# Fitting a nanobody to CheY

The surface this nanobody covers on CheY, a chemotaxis protein from Pseudomonadota, is a short strand flanked by helices and loops. It mixes charged side chains with exposed hydrophobic ones.

Target sequence: MSAGPHCSMLLVEDDPVDLDLILRALAPHIESDGIGIARDGEQVLAWVEHWEHGTHPPPQLILLDLKLPGIGGLEVLRRLRGSEPGRLIPVVVLTSSDEPRDIQAAYDLGANSYIVKPINYERFLEGLHQINRYWCRTNRPPS

Starting nanobody: EVQLVESGGGVVQPGGSLRLSCVASRIKSKLLDMAWYRQTPGNQRDWLATISSGGPAIYADSVKGRFTVSRDNAKNTVYLQMNSLRPEDTALYYCRDEYKGYWGQGTLVTVSS

The predicted pose of the binder on its target:
């Protein structure tokens, strides 16, 4: 059964195992040219600058792991929301942290959703399909 | 597993240009984002640029405006055009498959007068 139409995404994730799982879950549903990858905050900020200069549209969705090298995912989120193109893009935090303070901080900084990565592989894949179905097919993003 | 082979390195004078190539072979999965890094002895590999499969590219501040990454998906090849080269650009240059994390063997660029 088809998961529906594709959307464009930025995957912010440093762990190659998790990247592989995310891409395997989403690949049947997303064109390869609709997926960007950023492995740390420097790369995220470089994507933001690219969007600000207007040669390509920003992604319809950002999947953000808080556990990133360098400035960390919460600081990435703060800087995203301080930028014009990142102000309105849906950000779904997808991270191993279930700490209440991380959850609260993410929402305070403007995350749209916070998902703790399931340990179970099949539930992880199911969760990724749900993210795609809602944020890419159901959600109406701002223009 | 993907095998990445860089080429095009060499010796060039300051202000000169070089074009590096990275050819991917043994591709069992789709090539997504591809990146260029460089390394000097005793240091970590520094990220330079990433290009998506669709063509949009991002750059580190240290090379923005001087380096341009491009790709030819039909040839599974990624290029790095390096202009206005400086002595501090001397390094071993690597391409990387950002999806699977595979590295090439590197190609040496030396900028000296």
């Amino acid at each position: 059964m088809s998961a529906g139409p594709h959307c464009s995404m930025l995957l912010v994730e440093d762990d190659p195992v998790d990247l592989d799982l995310i891409l395997r879950a989403l690949a049947p549903h997303i064109e390869s040219d609709g997926i960007g990858i950023a492995r740390d905050g420097e790369q995220v900020l470089a994507w933001v600058e690219h969007w600000e200069h207007g040669t390509h549209p920003p992604p319809q969705l950002i999947l953000l792991d808080l556990k990133l090298p360098g400035i960390g995912g919460l600081e990435v989120l703060r800087r995203l929301r301080g930028s014009e193109p990142g102000r309105l893009i849906p950000v779904v935090v997808l991270t191993s942290s279930d700490e209440p303070r991380d959850i609260q901080a993410a929402y305070d900084l403007g995350a749209n959703s916070y998902i703790v990565k399931p340990i179970n592989y099949e539930r992880f894949l199911e969760g990724l399909h749900q993210i795609n179905r809602y944020w890419c097919r159901t959600n109406r993003p701002p223009s | 597993e993907v095998q990445l082979v860089e080429s095009g390195g060499g010796v060039v004078q300051p202000g000169g240009s070089l074009r590096l190539s990275c050819v991917a072979s043994r591709i069992k999965s789709k090539l997504l984002d591809m990146a260029w890094y460089r390394q000097t002895p005793g240091n970590q590999r520094d990220w330079l640029a990433t290009i998506s499969s669709g063509g949009p590219a991002i750059y580190a501040d240290s090379v923005k405006g001087r380096f341009t990454v491009s790709r030819d998906n039909a040839k599974n090849t990624v290029y790095l055009q390096m202009n206005s080269l400086r002595p501090e650009d001397t390094a071993l240059y690597y391409c990387r498959d950002e999806y699977k994390g595979y590295w090439g063997q590197g190609t040496l660029v030396t900028v000296s007068s």

Residues are numbered sequentially along each chain, not by an antibody scheme. Each round tests a mutation against the parent sequence, the best design so far. All structures and binding effects here are computed predictions, not laboratory measurements.

## The strand and the neighbouring helix

Round 1: what does D to R at position 33, in the binder's CDR1, do?

Result: Predicted binding is reduced. Binder D33 rests against target I37 and hydrogen-bonds to its backbone, whereas the arginine variant has no reliable pose. A long, positive side chain may suit this strand poorly.

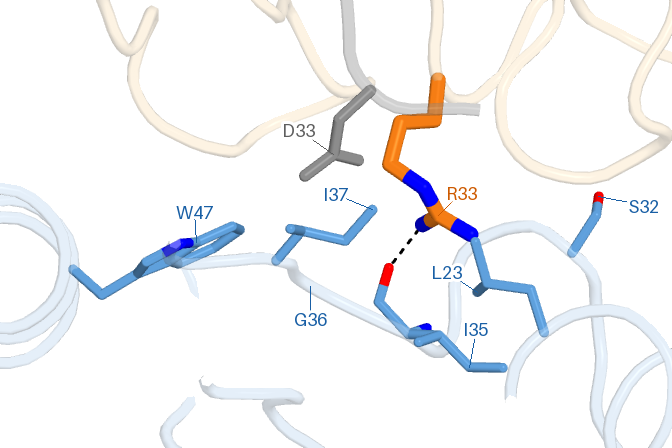
D to R at position 33, with the old side chain gray, the new one orange, and target residues including L23, I35 and I37 blue. Each close-up shows one of several predicted models, with close polar atoms joined by dashes; some don't hold up in repeat predictions, and the text doesn't count them.

Round 2: how does T to H at position 50, in CDR2, fare?

Result: The variant ranks lower. Binder T50 only grazes target Q43, yet with histidine the complex cannot be modelled confidently. There may be too little room for a ring.

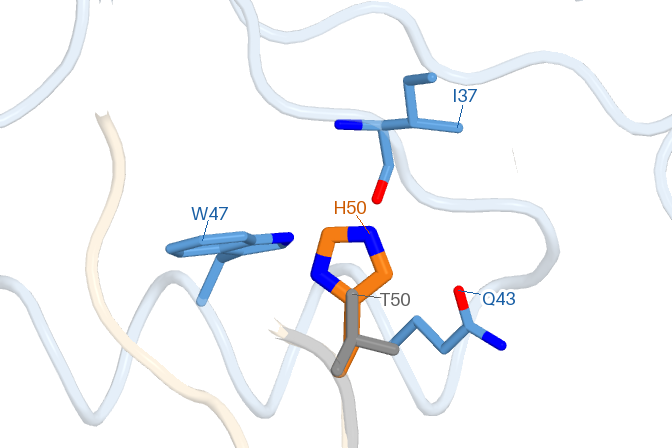
T to H at position 50, overlaid on the parent's pose, with target I37, Q43 and W47.

Round 3: what about D to Y at position 33?

Result: Predicted binding is reduced. Tyrosine replaces the aspartate that bonds to target I37 with a large, hydroxyl-tipped ring. No dependable pose emerges to show what that ring touches.

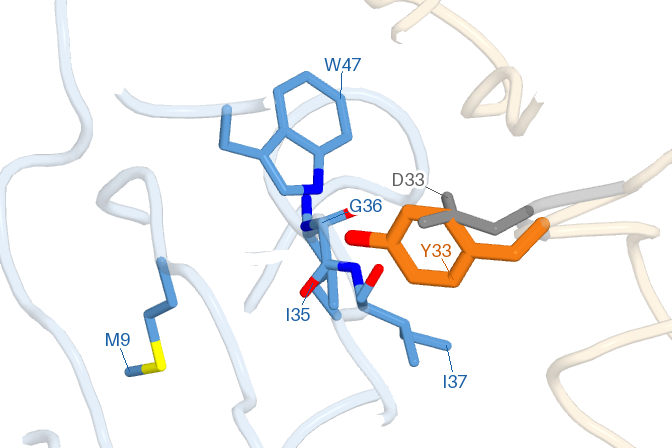
D to Y at position 33, overlaid on the parent's pose, with target I35, G36 and I37.

Round 4: what happens with D to K at position 33?

Result: It ranks lower, and its placement is uncertain. Like arginine, lysine cannot accept a hydrogen bond as aspartate can, and it may bring an unpaired charge to the strand.

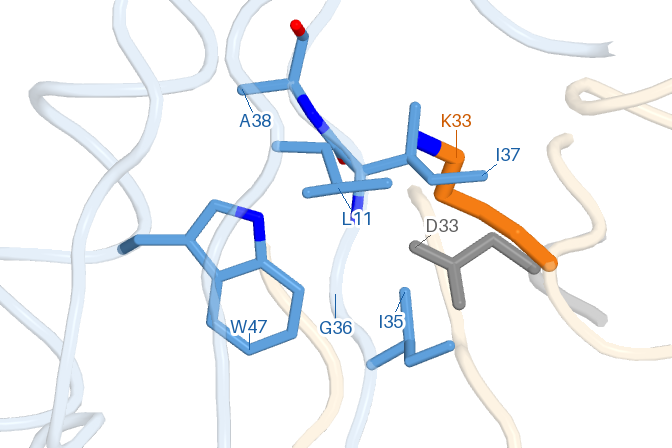
D to K at position 33, overlaid on the parent's pose, with target I35, I37 and A38.

Round 5: does A to P at position 57, in CDR2, make a difference?

Result: Predicted binding is essentially unchanged, so the mutation is not kept. Alanine brushes target H50, while the proline variant makes a backbone hydrogen bond to it. Meanwhile, binder W47 loses contact with target A46, and binder Y99 loses its hydrogen bond and packing with target D20. The gain and losses may cancel.

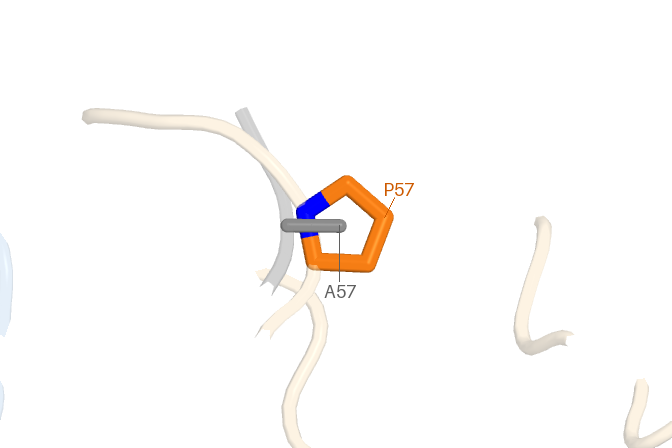
A to P at position 57, with no target residue close enough to draw.

Round 6: what follows from Y to L at position 59, in CDR2?

Result: Predicted binding is reduced. Binder Y59 hardly reaches target A46, but the leucine variant cannot be placed reliably. So faint a contact does not explain the loss.

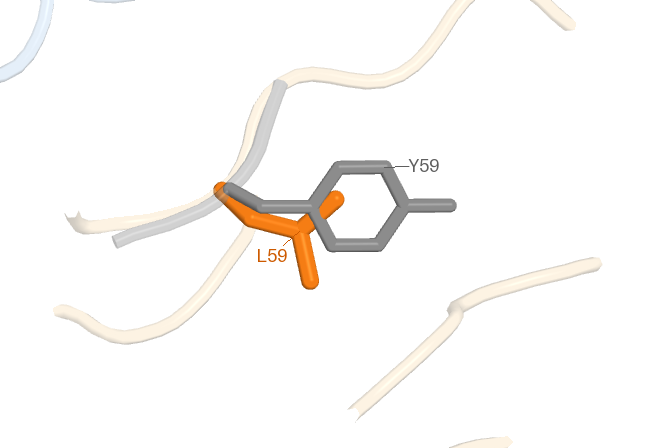
Y to L at position 59, with no target residue near enough to show.

Round 7: how does D to F at position 33 compare?

Result: Predicted binding is greatly improved, and this becomes the parent sequence. Phenylalanine gives up the hydrogen bond to target I37 but lies against target L23, I35, G36 and I37. Glycine has no side chain, which probably lets a flat ring settle close to the strand among hydrophobic neighbours. Tyrosine's lower rank suggests that an added hydroxyl is unwelcome there.

Elsewhere, binder Y37 gains a hydrogen bond to target R39 as binder E98 loses its backbone bond to that residue. Binder L32 and P56 lose contact with target L23 and W47, respectively.

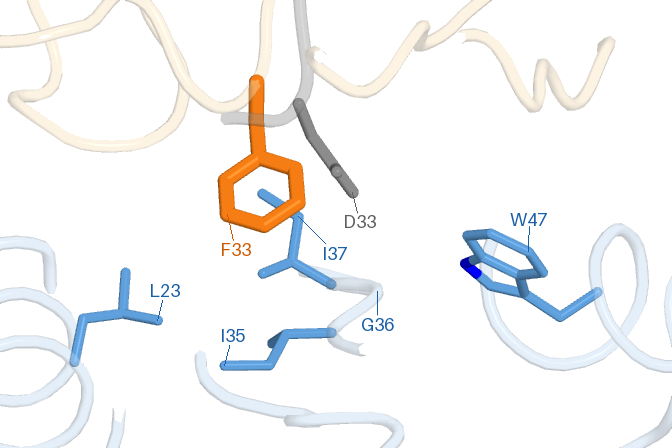
D to F at position 33, with target L23, I35, G36 and I37.

Round 8: what does F to I at position 33 do?

Result: The design ranks lower. Isoleucine still touches target I35 and I37 but misses L23 and G36, and the binder sits differently. Hydrophobicity alone seems insufficient without the ring's breadth.

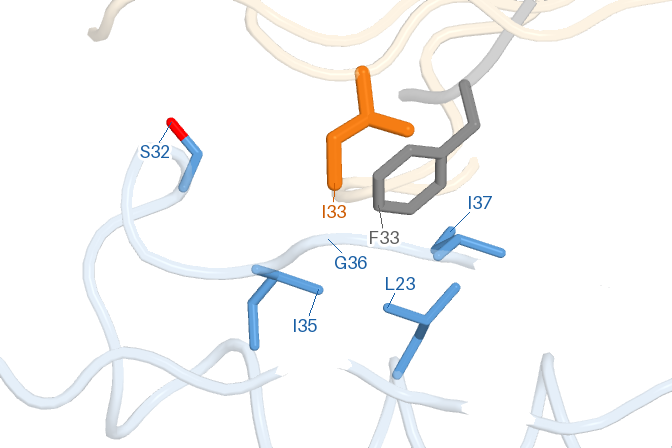
F to I at position 33, with target L23, I35, G36 and I37.

Round 9: what is the effect of I to V at position 58, in CDR2?

Result: Predicted binding is sharply reduced. Both side chains contact target A46, W47 and H50, and binder S53 even gains a hydrogen bond to target S32. These contacts leave the drop unexplained, though losing a methyl group could loosen the fit.

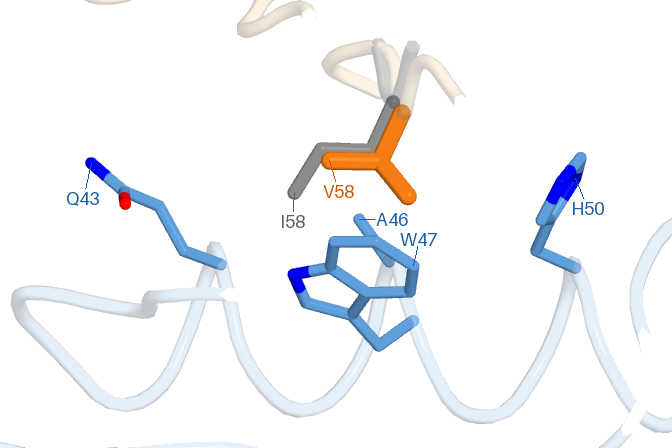
I to V at position 58, with target Q43, A46, W47 and H50.

Round 10: where does F to V at position 33 rank?

Result: It ranks far lower, with no trustworthy pose. Smaller still than isoleucine, valine presumably cannot span the patch from target L23 to I37 as phenylalanine does.

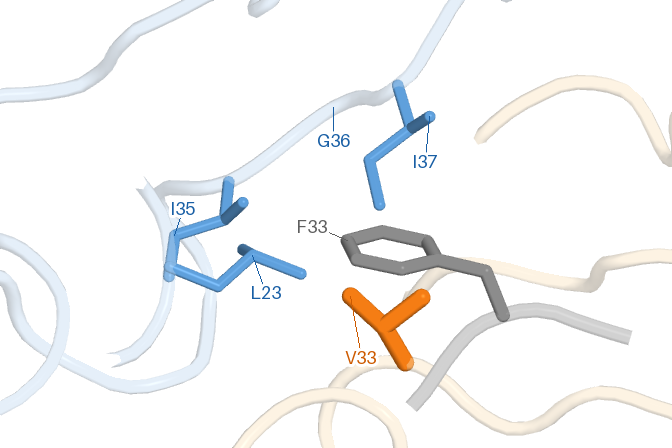
F to V at position 33, with target L23, I35, G36 and I37.

## The two flanks, around target D20 and W47

Round 11: how does Y to L at position 99, in CDR3, fare?

Result: Predicted binding is greatly reduced. Binder Y99 leans on target D20 and L23 and hydrogen-bonds to D20, while the leucine variant has no well-defined placement. Leucine offers nothing polar to that acidic side chain, which may be the cost.

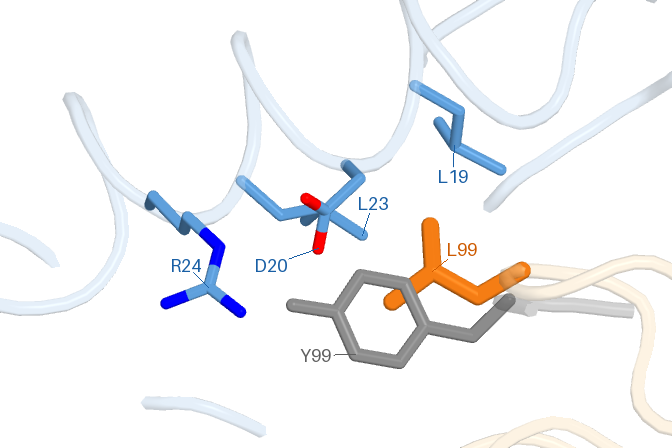
Y to L at position 99, overlaid on the parent's pose, with target D20, L23 and R24.

Round 12: what comes of P to F at position 56, in CDR2?

Result: The variant ranks higher and becomes the parent sequence, with F33 retained. Proline touches only target H56, whereas phenylalanine also reaches target W47 and H50. All three have aromatic rings, so another ring plausibly fills the space among them.

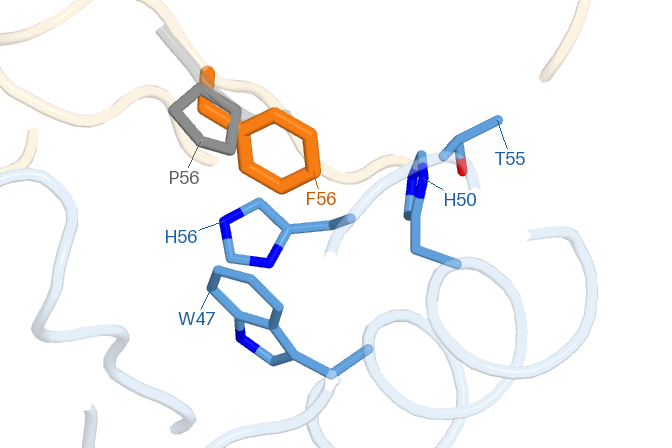
P to F at position 56, with target W47, H50, T55 and H56.

Round 13: what about T to Q at position 50?

Result: Predicted binding is strongly reduced. Threonine skims target Q43, and glutamine leaves the pose unresolved. Together with histidine, this suggests that the site has little tolerance for larger polar side chains.

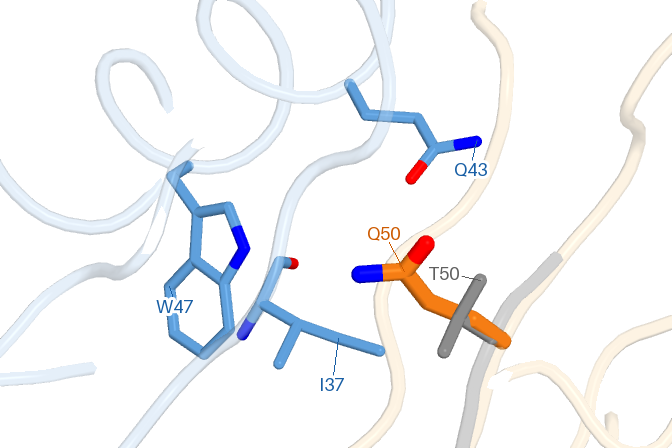
T to Q at position 50, overlaid on the parent's pose, with target I37, Q43 and W47.

Round 14: what happens with Y to R at position 99?

Result: It ranks far higher, and the mutation is carried forward. In this parent, tyrosine contacts target D20 and L23 without the earlier hydrogen bond. Arginine keeps both contacts and adds a salt bridge to D20, which binder K100 now also packs against. The charge pairing, which leucine cannot offer, apparently outweighs any repulsion from nearby target R24.

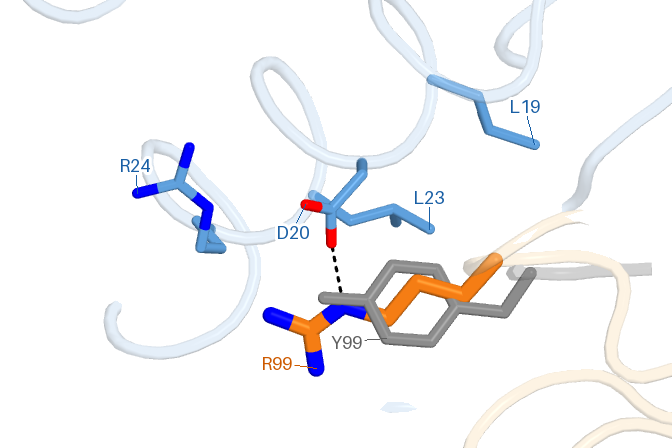
Y to R at position 99, with target L19, D20, L23 and R24.

Round 15: what does F to S at position 56 do?

Result: Predicted binding is greatly reduced, and no convincing pose is found. Small, polar serine is unlikely to replace the ring's contacts with target W47, H50 and H56.

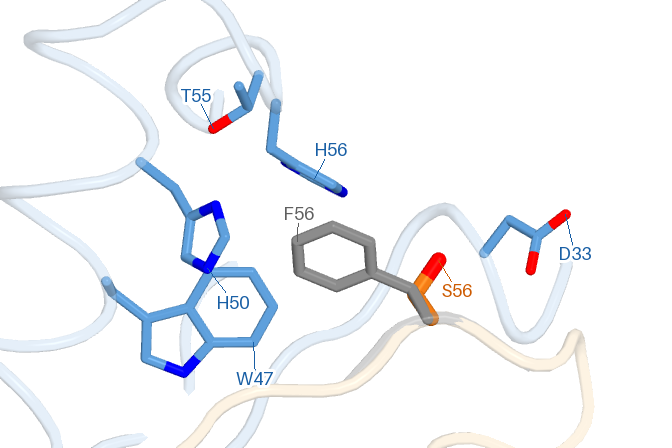
F to S at position 56, overlaid on the parent's pose, with target W47, H50 and H56.

## The whole interface

The best design carries D to F at position 33, P to F at position 56 and Y to R at position 99. It ranks far higher than the start, and its interface is predicted with confidence.

Final nanobody: EVQLVESGGGVVQPGGSLRLSCVASRIKSKLLFMAWYRQTPGNQRDWLATISSGGFAIYADSVKGRFTVSRDNAKNTVYLQMNSLRPEDTALYYCRDERKGYWGQGTLVTVSS

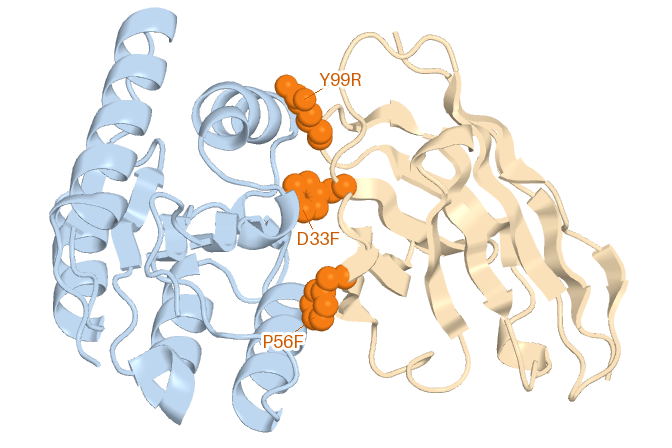
The final complex, with the target pale blue, the binder pale orange and side chains that differ from the start as orange spheres.

The predictions favor three anchors on the binder: phenylalanine at 33 against target L23, I35 and I37; phenylalanine at 56 among target W47, H50 and H56; and arginine at 99, which joins binder K100 in pairing with target D20. They also favor keeping binder I58 against target A46 and W47. Binder Y37 and K64 add polar links to target R39 and E49, respectively, though neither is tested by mutation.

At binder position 33, the predictions disfavor charge, a hydroxyl on the ring and smaller branched side chains. They also argue against larger polar residues at 50, serine at 56, trimming 58 to valine, and leucine at 59 or 99. Overall, they favor nonpolar rings on CheY's hydrophobic and aromatic patches, with positive charge facing its D20.